Designing an antibody against a Pseudonocardia AMP-binding enzyme

An arginine near the end of the target chain sits in a helix, with both positive and negative charges of the site nearby and antibody loops gathered around it. The target is an AMP-binding enzyme from Pseudonocardia, possibly just one domain of it, and the binder is an antibody Fv. Nothing here was made or assayed, so all structures and binding effects are predictions.

Target: MRDAAVVAVPDPRLGERACAFLVLDGPPLTLADVQGHFAALQVAKFKWPERVEHLAEIPRTLVGKVDKKRLQTAALRSPV

Starting design: VH: QVQLVESGGGLIQPGGSLRLSCAASGFTLSNHAMSWVRQAPGKGLEWVSVILISGRTHYADSVKGRFTISRDNSKNTLYLQMNSLRAEDTAVYYCARGDGVPDYPAYWGQGTLVTVSS VL: QSALTQPPSASGSPGQSVTISCTGTSSDIGRHNFVSWYQQHPGKAPKLMIYEADLRPSGVPDRFSGSKSGNTASLTVSGLQAEDEADYYCSSYSLSTPGDVFGGGTKLTVL

Predicted complex (target, then binder):
Amino acid sequence: MRDAAVVAVPDPRLGERACAFLVLDGPPLTLADVQGHFAALQVAKFKWPERVEHLAEIPRTLVGKVDKKRLQTAALRSPV
Amino acid sequence: QVQLVESGGGLIQPGGSLRLSCAASGFTLSNHAMSWVRQAPGKGLEWVSVILISGRTHYADSVKGRFTISRDNSKNTLYLQMNSLRAEDTAVYYCARGDGVPDYPAYWGQGTLVTVSS
Amino acid sequence: QSALTQPPSASGSPGQSVTISCTGTSSDIGRHNFVSWYQQHPGKAPKLMIYEADLRPSGVPDRFSGSKSGNTASLTVSGLQAEDEADYYCSSYSLSTPGDVFGGGTKLTVL
């Protein structure tokens, strides 16, 4: 895994949904794979992502923060 | 340098099947969303299908159930399997590499012509 | 809803500026900056000229510029040259379906 971000994205059924955006050198990961990693790190379950998307890079602002608006737009463009 | 080369087009009768190929070089195909876009003679561009980095696929309503997009990462090649072809599928078919977030078709091949006629 | 509307044609003389419009809705162009413009010469593949409303890829001359206001994106070609004669397509995406949405195209004629 080269990079990752987890952000809240709009969802037609739920209003909002936590989405993990992944940049990988290897094969894509499933939601179950990603949730398994969160469980192994002992992250509280309510913080686990509910959706996974794969990108070539994580978009960032000029100050280096994750560009949430771009990620939210990418999630809307490619609904599950 | 990025290069996309489509092949597999030709003349086919309605109801027939055809598989298009898009050979990619200069980049790893599985690191990008890859699309097929078609253009009927004298008409505009029409999106056909996409395969995302995850392998998830989407299709235009006009081809859903008849066309299947796929890739072979070991050959760095994108495919479009076209079944139950109709006259309205007659077009030049382009493959395109998606860049950006959200992605947009940034690099295009030269296209391959599919003609569906009796 | 190939719902991006472009004029079917535009024209200008060498050295002039021409602007091609691309009108969508509050659900596409009005919602985000993800508008692309493509130039297509006869018998050739489309070439990306503008992405993300106003950015130019490397190798595209700066006389091609893009802008967006409200539900309308615009491509401006300044210092018009004979080789700019081509079809021009805008593109974005629709919230109602996955995939790209293209405008109907504008044939630019250099007089």
């Amino acid at each position: 895994m080269r990079d990752a971000a987890v952000v809240a994205v709009p969802d037609p059924r739920l209003g909002e949904r936590a989405c993990a955006f992944l940049v990988l050198d290897g094969p894509p990961l499933t939601l179950a794979d990603v949730q398994g990693h969160f469980a192994a790190l002992q992250v509280a379950k309510f913080k686990w992502p509910e959706r996974v998307e794969h990108l070539a890079e994580i978009p960032r602002t000029l100050v280096g923060k994750v560009d949430k608006k771009r990620l939210q737009t990418a999630a809307l463009r490619s609904p599950v | 340098q990025v290069q996309l080369v489509e092949s597999g087009g030709g003349l086919i009768q309605p109801g027939g099947s055809l598989r298009l190929s898009c050979a990619a070089s200069g980049f790893t195909l599985s690191n990008h969303a890859m699309s097929w876009v078609r253009q009927a003679p004298g008409k505009g561009l029409e999106w056909v299908s996409v395969i995302l980095i995850s392998g998830r696929t989407h299709y235009a309503d006009s081809v859903k159930g008849r066309f299947t997009i796929s890739r072979d990462n070991s050959k760095n090649t994108l495919y479009l399997q076209m079944n139950s072809l109709r006259a309205e599928d007659t077009a030049v078919y382009y493959c395109a590499r998606g860049d950006g977030v959200p992605d947009y078709p940034a690099y295009w091949g030269q296209g391959t012509l599919v003609t569906v006629s009796s | 809803q190939s719902a991006l509307t472009q004029p079917p044609s535009a024209s200008g003389s060498p050295g002039q500026s021409v602007t091609i419009s691309c009108t969508g809705t509050s659900s596409d162009i009005g919602r985000h900056n993800f508008v692309s413009w493509y130039q297509q010469h006869p018998g050739k593949a489309p070439k990306l000229m503008i992405y993300e409303a106003d950015l130019r890829p490397s190798g595209v001359p700066d006389r091609f510029s893009g802008s967006k206001s409200g539900n309308t994106a615009s491509l401006t070609v300044s210092g018009l040259q004979a080789e700019d004669e081509a079809d021009y397509y805008c593109s974005s995406y629709s919230l109602s379906t996955p995939g790209d949405v293209f405008g109907g195209g504008t044939k630019l004629t250099v007089l």

Numbering runs sequentially along each chain. Antibody residues are marked heavy-chain or light-chain, and all others belong to the target. Each candidate is built on, and compared with, the best design so far.

Candidate 1. Q: Heavy-chain D103, in CDR-H3, holds R77 with a salt bridge and a backbone hydrogen bond. What does D103S do? A: Predicted affinity falls sharply. Serine keeps the backbone bond but loses the salt bridge, so the negative charge is probably what matters.

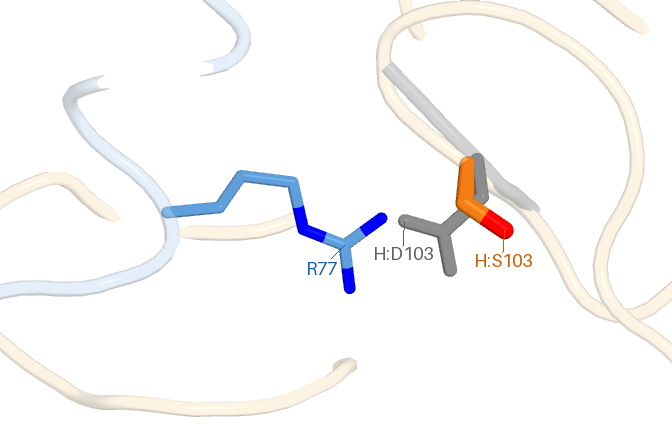
Heavy-chain D103S beside R77, with the old side chain gray, the new one orange and the target blue. Only one of the repeated predictions is pictured each time, with dashes for its possible hydrogen bonds; the text counts only contacts that most of the models share.

Candidate 2. Q: Heavy-chain S54, in CDR-H2, rests against the target's strand residue H54. How does S54I fare? A: Predicted binding is reduced. Isoleucine still meets H54, but neighboring heavy-chain I53 loses A56, suggesting that the extra bulk nudges the loop aside.

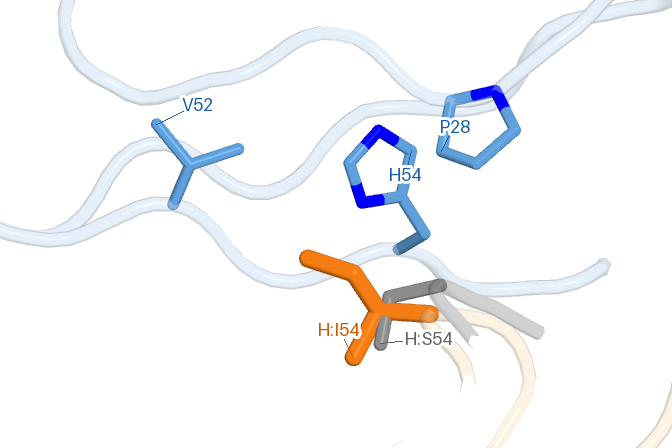
Heavy-chain S54I with target P28, V52 and H54.

Candidate 3. Q: What if that same heavy-chain serine against H54 loses its side chain, in S54G? A: Predicted affinity rises, and the mutation is kept. Glycine only grazes P28 and H54, while heavy-chain H58 gains a hydrogen bond to S78. Less bulk may let the loop settle.

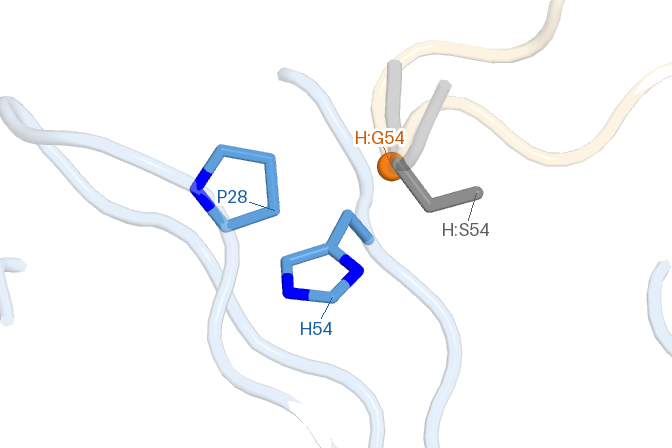
Heavy-chain S54G with target P28 and H54.

Candidate 4. Q: Heavy-chain V101 lies against L55, P59 and R70, with a backbone hydrogen bond to R70. What comes of V101Q? A: Predicted affinity falls. Glutamine keeps that bond and the contacts with L55 and P59, but stops packing against R70. A polar amide probably suits this greasy patch less than valine does.

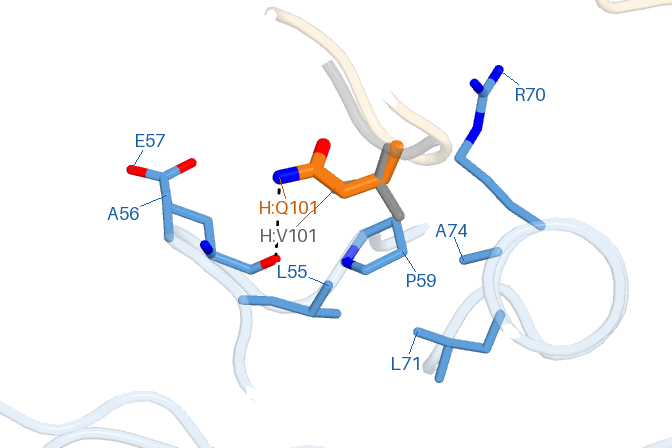
Heavy-chain V101Q among target L55, A56, E57, P59, R70, L71 and A74.

Candidate 5. Q: Heavy-chain L52 just brushes S78, and light-chain V95's predecessor, L95, leans on L76. What happens with heavy-chain L52F + light-chain L95V? A: Predicted binding is improved, and both mutations carry forward. The phenylalanine lies against R77 and S78, and the valine retains L76. Heavy-chain H58 shifts its hydrogen bond from S78 to the P79 backbone. Fuller packing may explain the gain, but neither mutation can be credited alone.

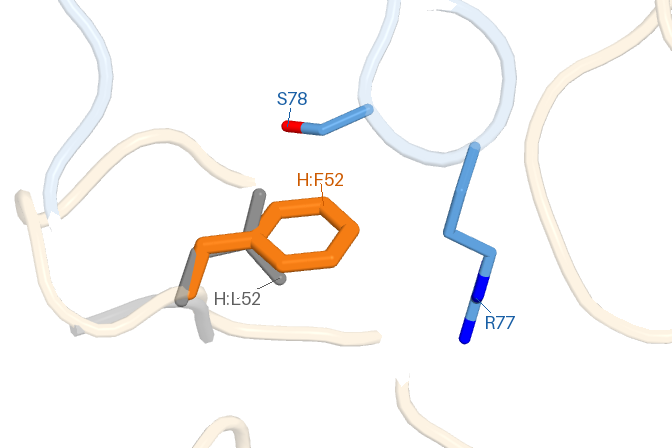
Heavy-chain L52F with target R77 and S78.

Candidate 6. Q: Light-chain Y93, in CDR-L3, sits against R77. What follows when Y93F removes its hydroxyl? A: Predicted affinity rises, making this the best design so far. The ring stays on R77, and light-chain G99 gains a backbone hydrogen bond to that arginine, though heavy-chain F52 loses contact with it. The hydroxyl may have been costly to bury without a partner.

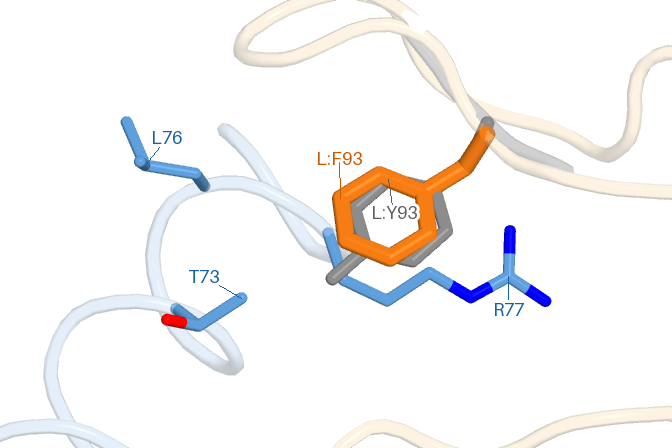
Light-chain Y93F with target T73, L76 and R77.

Candidate 7. Q: Heavy-chain P102 meets the helix at T73, A74 and R77. How does P102F compare? A: Predicted binding is greatly reduced. Phenylalanine contacts R70, T73 and A74 and makes a backbone hydrogen bond to R77, but heavy-chain V101 loses both L55 and its bond to R70. The large ring, or the loss of proline's stiffness, probably distorts CDR-H3.

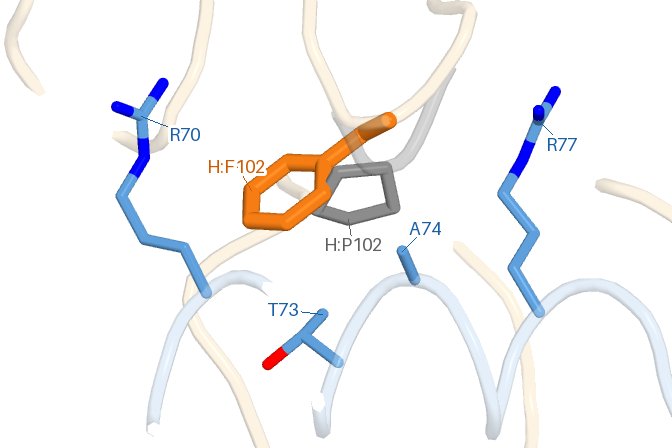
Heavy-chain P102F with target R70, T73, A74 and R77.

Candidate 8. Q: Heavy-chain G54 skims P28 and H54, while light-chain D100 forms a salt bridge with R77. What is the effect of heavy-chain G54S + light-chain D100T? A: Predicted affinity falls steeply, and the complex cannot be modelled reliably, so new contacts are unknown. Since earlier designs accommodated this serine, the lost charge is the likelier cause, although the pair leaves that unproven.

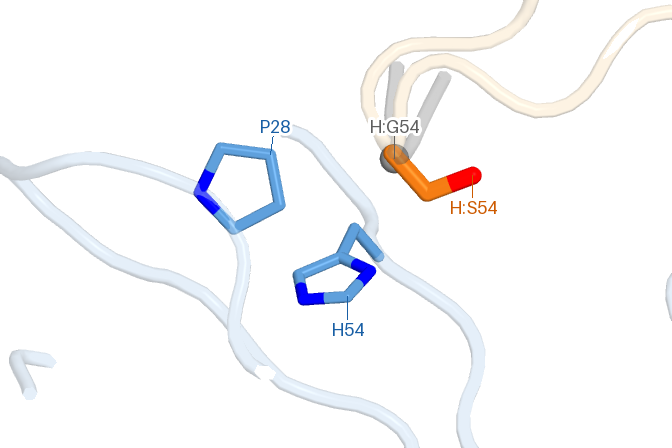
Heavy-chain G54S with target P28 and H54, the variant overlaid on the earlier design's pose.

Candidate 9. Q: Light-chain F34, in CDR-L1, covers R70 and T73. Where does F34L leave the design? A: Predicted binding is essentially unchanged, so phenylalanine stays. Leucine gives up both contacts and only grazes R77. New packing elsewhere, including heavy-chain P102 on R70 and light-chain F93 on L76, may compensate.

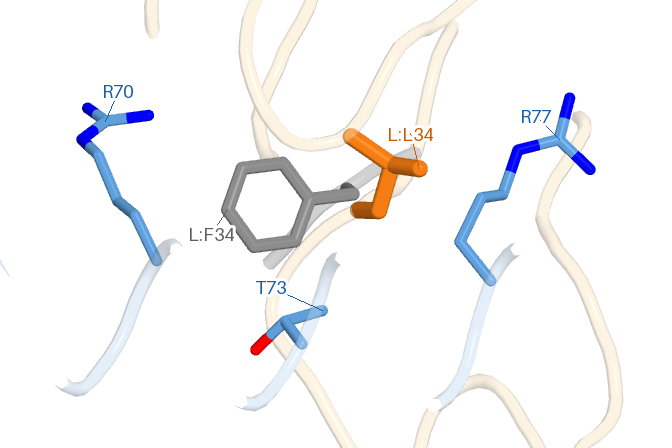
Light-chain F34L with target R70, T73 and R77.

Candidate 10. Q: Heavy-chain R56 forms a salt bridge with E53, hydrogen-bonds to S78 and touches V80, but also lies near the like-charged R51. What does R56I bring? A: Predicted affinity drops a long way. Isoleucine finds no lasting contact, and heavy-chain F52 and H58 lose S78 and P79, respectively. The arginine's interactions apparently outweigh any repulsion from R51.

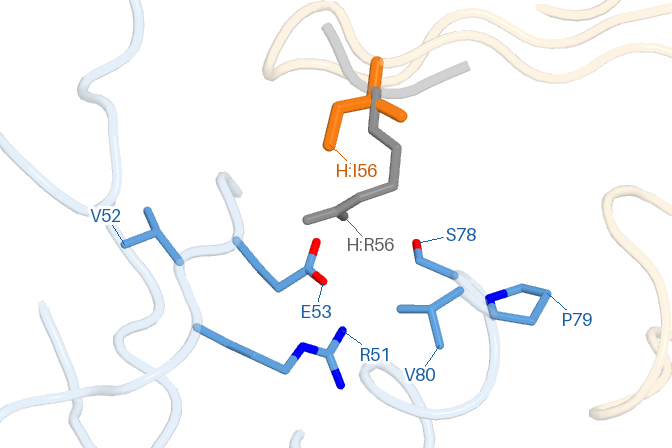
Heavy-chain R56I with target R51, V52, E53, S78, P79 and V80.

Candidate 11. Q: Light-chain E52, in CDR-L2, makes a salt bridge with R70. How does E52W turn out? A: Predicted affinity holds about level, and glutamate is retained. Tryptophan spreads over K69, R70 and T73, so its broad packing may offset the lost charge pair.

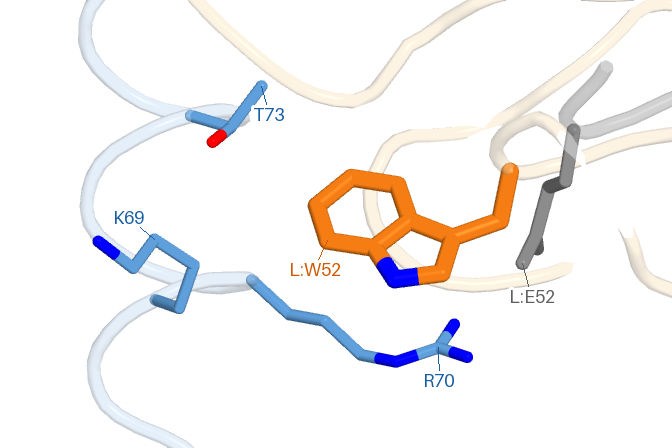
Light-chain E52W with target K69, R70 and T73.

Candidate 12. Q: Back at heavy-chain R56, the partner of E53, S78 and V80, what does R56L do? A: Predicted binding is reduced. Leucine only brushes S78 and P79, and light-chain G99 loses its bond to R77. The likely cost is again the salt bridge and hydrogen bond, which no hydrocarbon side chain can supply.

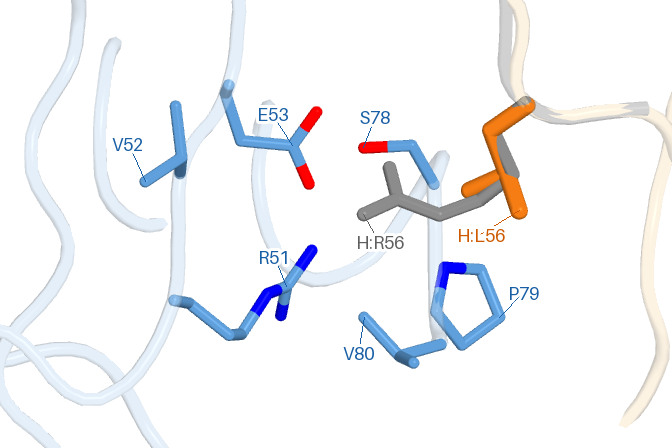
Heavy-chain R56L with target R51, V52, E53, S78, P79 and V80.

Candidate 13. Q: Light-chain P98 rests on P79. What is the result of P98V? A: Predicted binding is about the same, and proline remains. Valine also rests on P79, suggesting that either small nonpolar residue serves. Hydrogen bonds from heavy-chain R56 to S78 and light-chain G99 to R77 disappear, and the contacts do not explain why this costs so little.

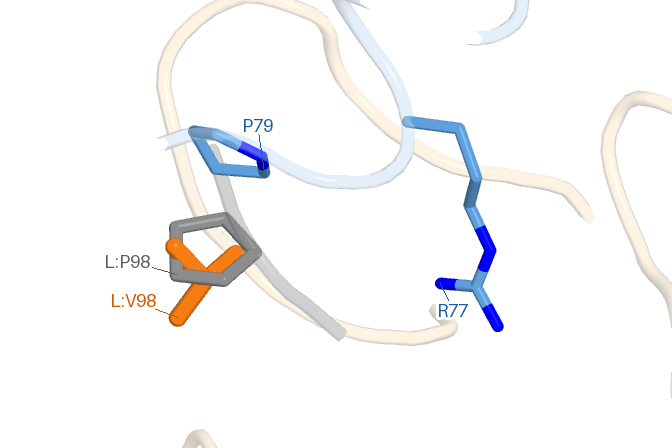
Light-chain P98V with target R77 and P79.

Candidate 14. Q: With R56Q, a neutral polar side chain replaces the heavy-chain arginine that reaches E53, S78 and V80. How does it do? A: Predicted affinity falls sharply. Glutamine makes only glancing contact with V52 and E53, and heavy-chain H58 lets go of P79. Polarity alone seems insufficient without arginine's charge and reach.

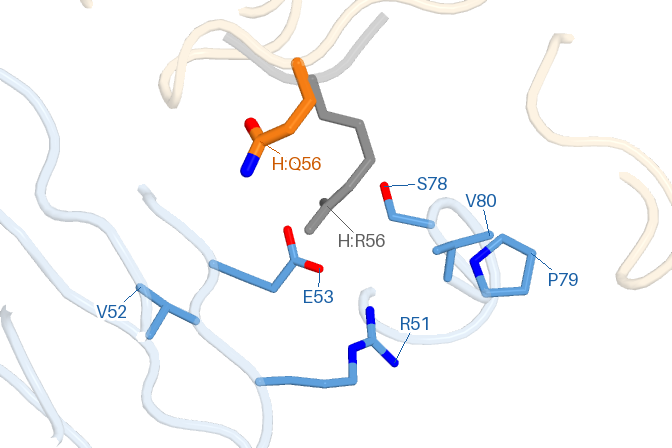
Heavy-chain R56Q with target R51, V52, E53, S78, P79 and V80.

Candidate 15. Q: Light-chain V95 contacts L76, and light-chain P98 contacts P79. What about V95D + P98I? A: Predicted binding is reduced. Isoleucine packs against R77 and P79 and adds a backbone hydrogen bond to R77, but aspartate hardly meets L76. Heavy-chain H58 also loses its bond to P79. A charge beside leucine is a plausible cause, though the mutations are not tested separately.

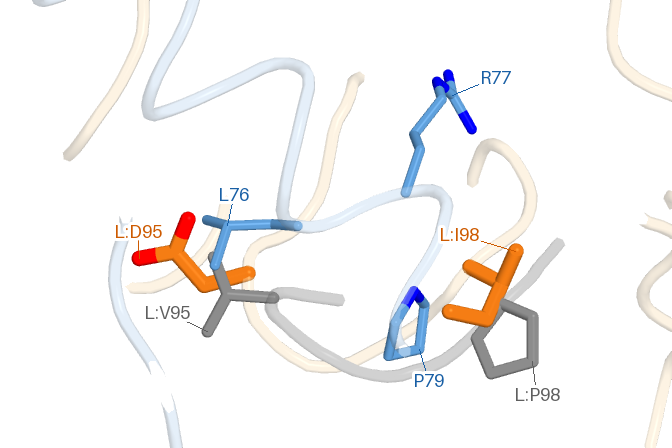
Light-chain V95D + P98I with target L76, R77 and P79.

Candidate 16. Q: Light-chain G99 hydrogen-bonds to R77 through its backbone. What happens when G99D puts another acid nearby? A: Predicted affinity falls. Aspartate makes no stable target contact, the backbone bond goes, and heavy-chain H58 loses its bond to P79. The loop may need glycine's flexibility, and a nearby charge probably helps little unless it actually pairs.

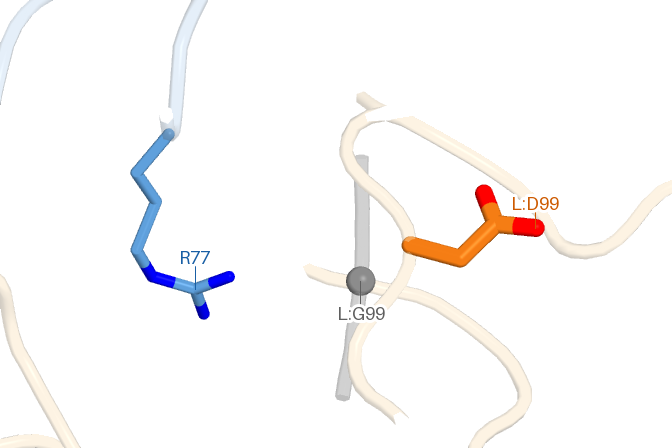
Light-chain G99D with target R77.

The best design overall is candidate 6, carrying heavy-chain L52F + S54G and light-chain Y93F + L95V. Its predicted binding is greatly improved over the start, and its interface is modelled with confidence.

Final design: VH: QVQLVESGGGLIQPGGSLRLSCAASGFTLSNHAMSWVRQAPGKGLEWVSVIFIGGRTHYADSVKGRFTISRDNSKNTLYLQMNSLRAEDTAVYYCARGDGVPDYPAYWGQGTLVTVSS VL: QSALTQPPSASGSPGQSVTISCTGTSSDIGRHNFVSWYQQHPGKAPKLMIYEADLRPSGVPDRFSGSKSGNTASLTVSGLQAEDEADYYCSSFSVSTPGDVFGGGTKLTVL

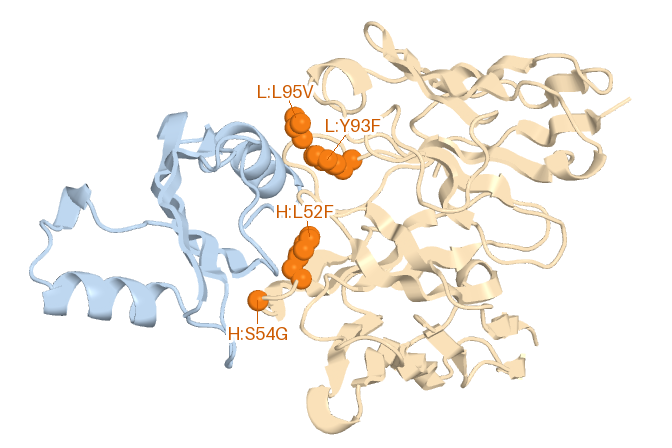
The final complex, with the target pale blue, the binder pale orange and side chains that differ from the start shown as orange spheres.

What does this target want? The predictions favor surrounding R77 with acids at heavy-chain 103 and probably light-chain 100, a phenylalanine at light-chain 93, and a glycine at light-chain 99. They also favor arginine at heavy-chain 56, reaching E53 and S78, over every replacement tried.

Around these charges, the predictions favor compact nonpolar residues: heavy-chain V101 against L55 and P59, and heavy-chain P102 against the helix. Glycine does best at heavy-chain 54. Heavy-chain F52 on S78 and light-chain V95 on L76 are favored as a pair. Light-chain positions 34, 52 and 98 each accept an alternative with no clear predicted change.

The changes to avoid are removing the charges paired with R77 or E53, adding bulk at heavy-chain 54 or 102, placing a polar side chain at heavy-chain 101, and introducing acids that find no partner.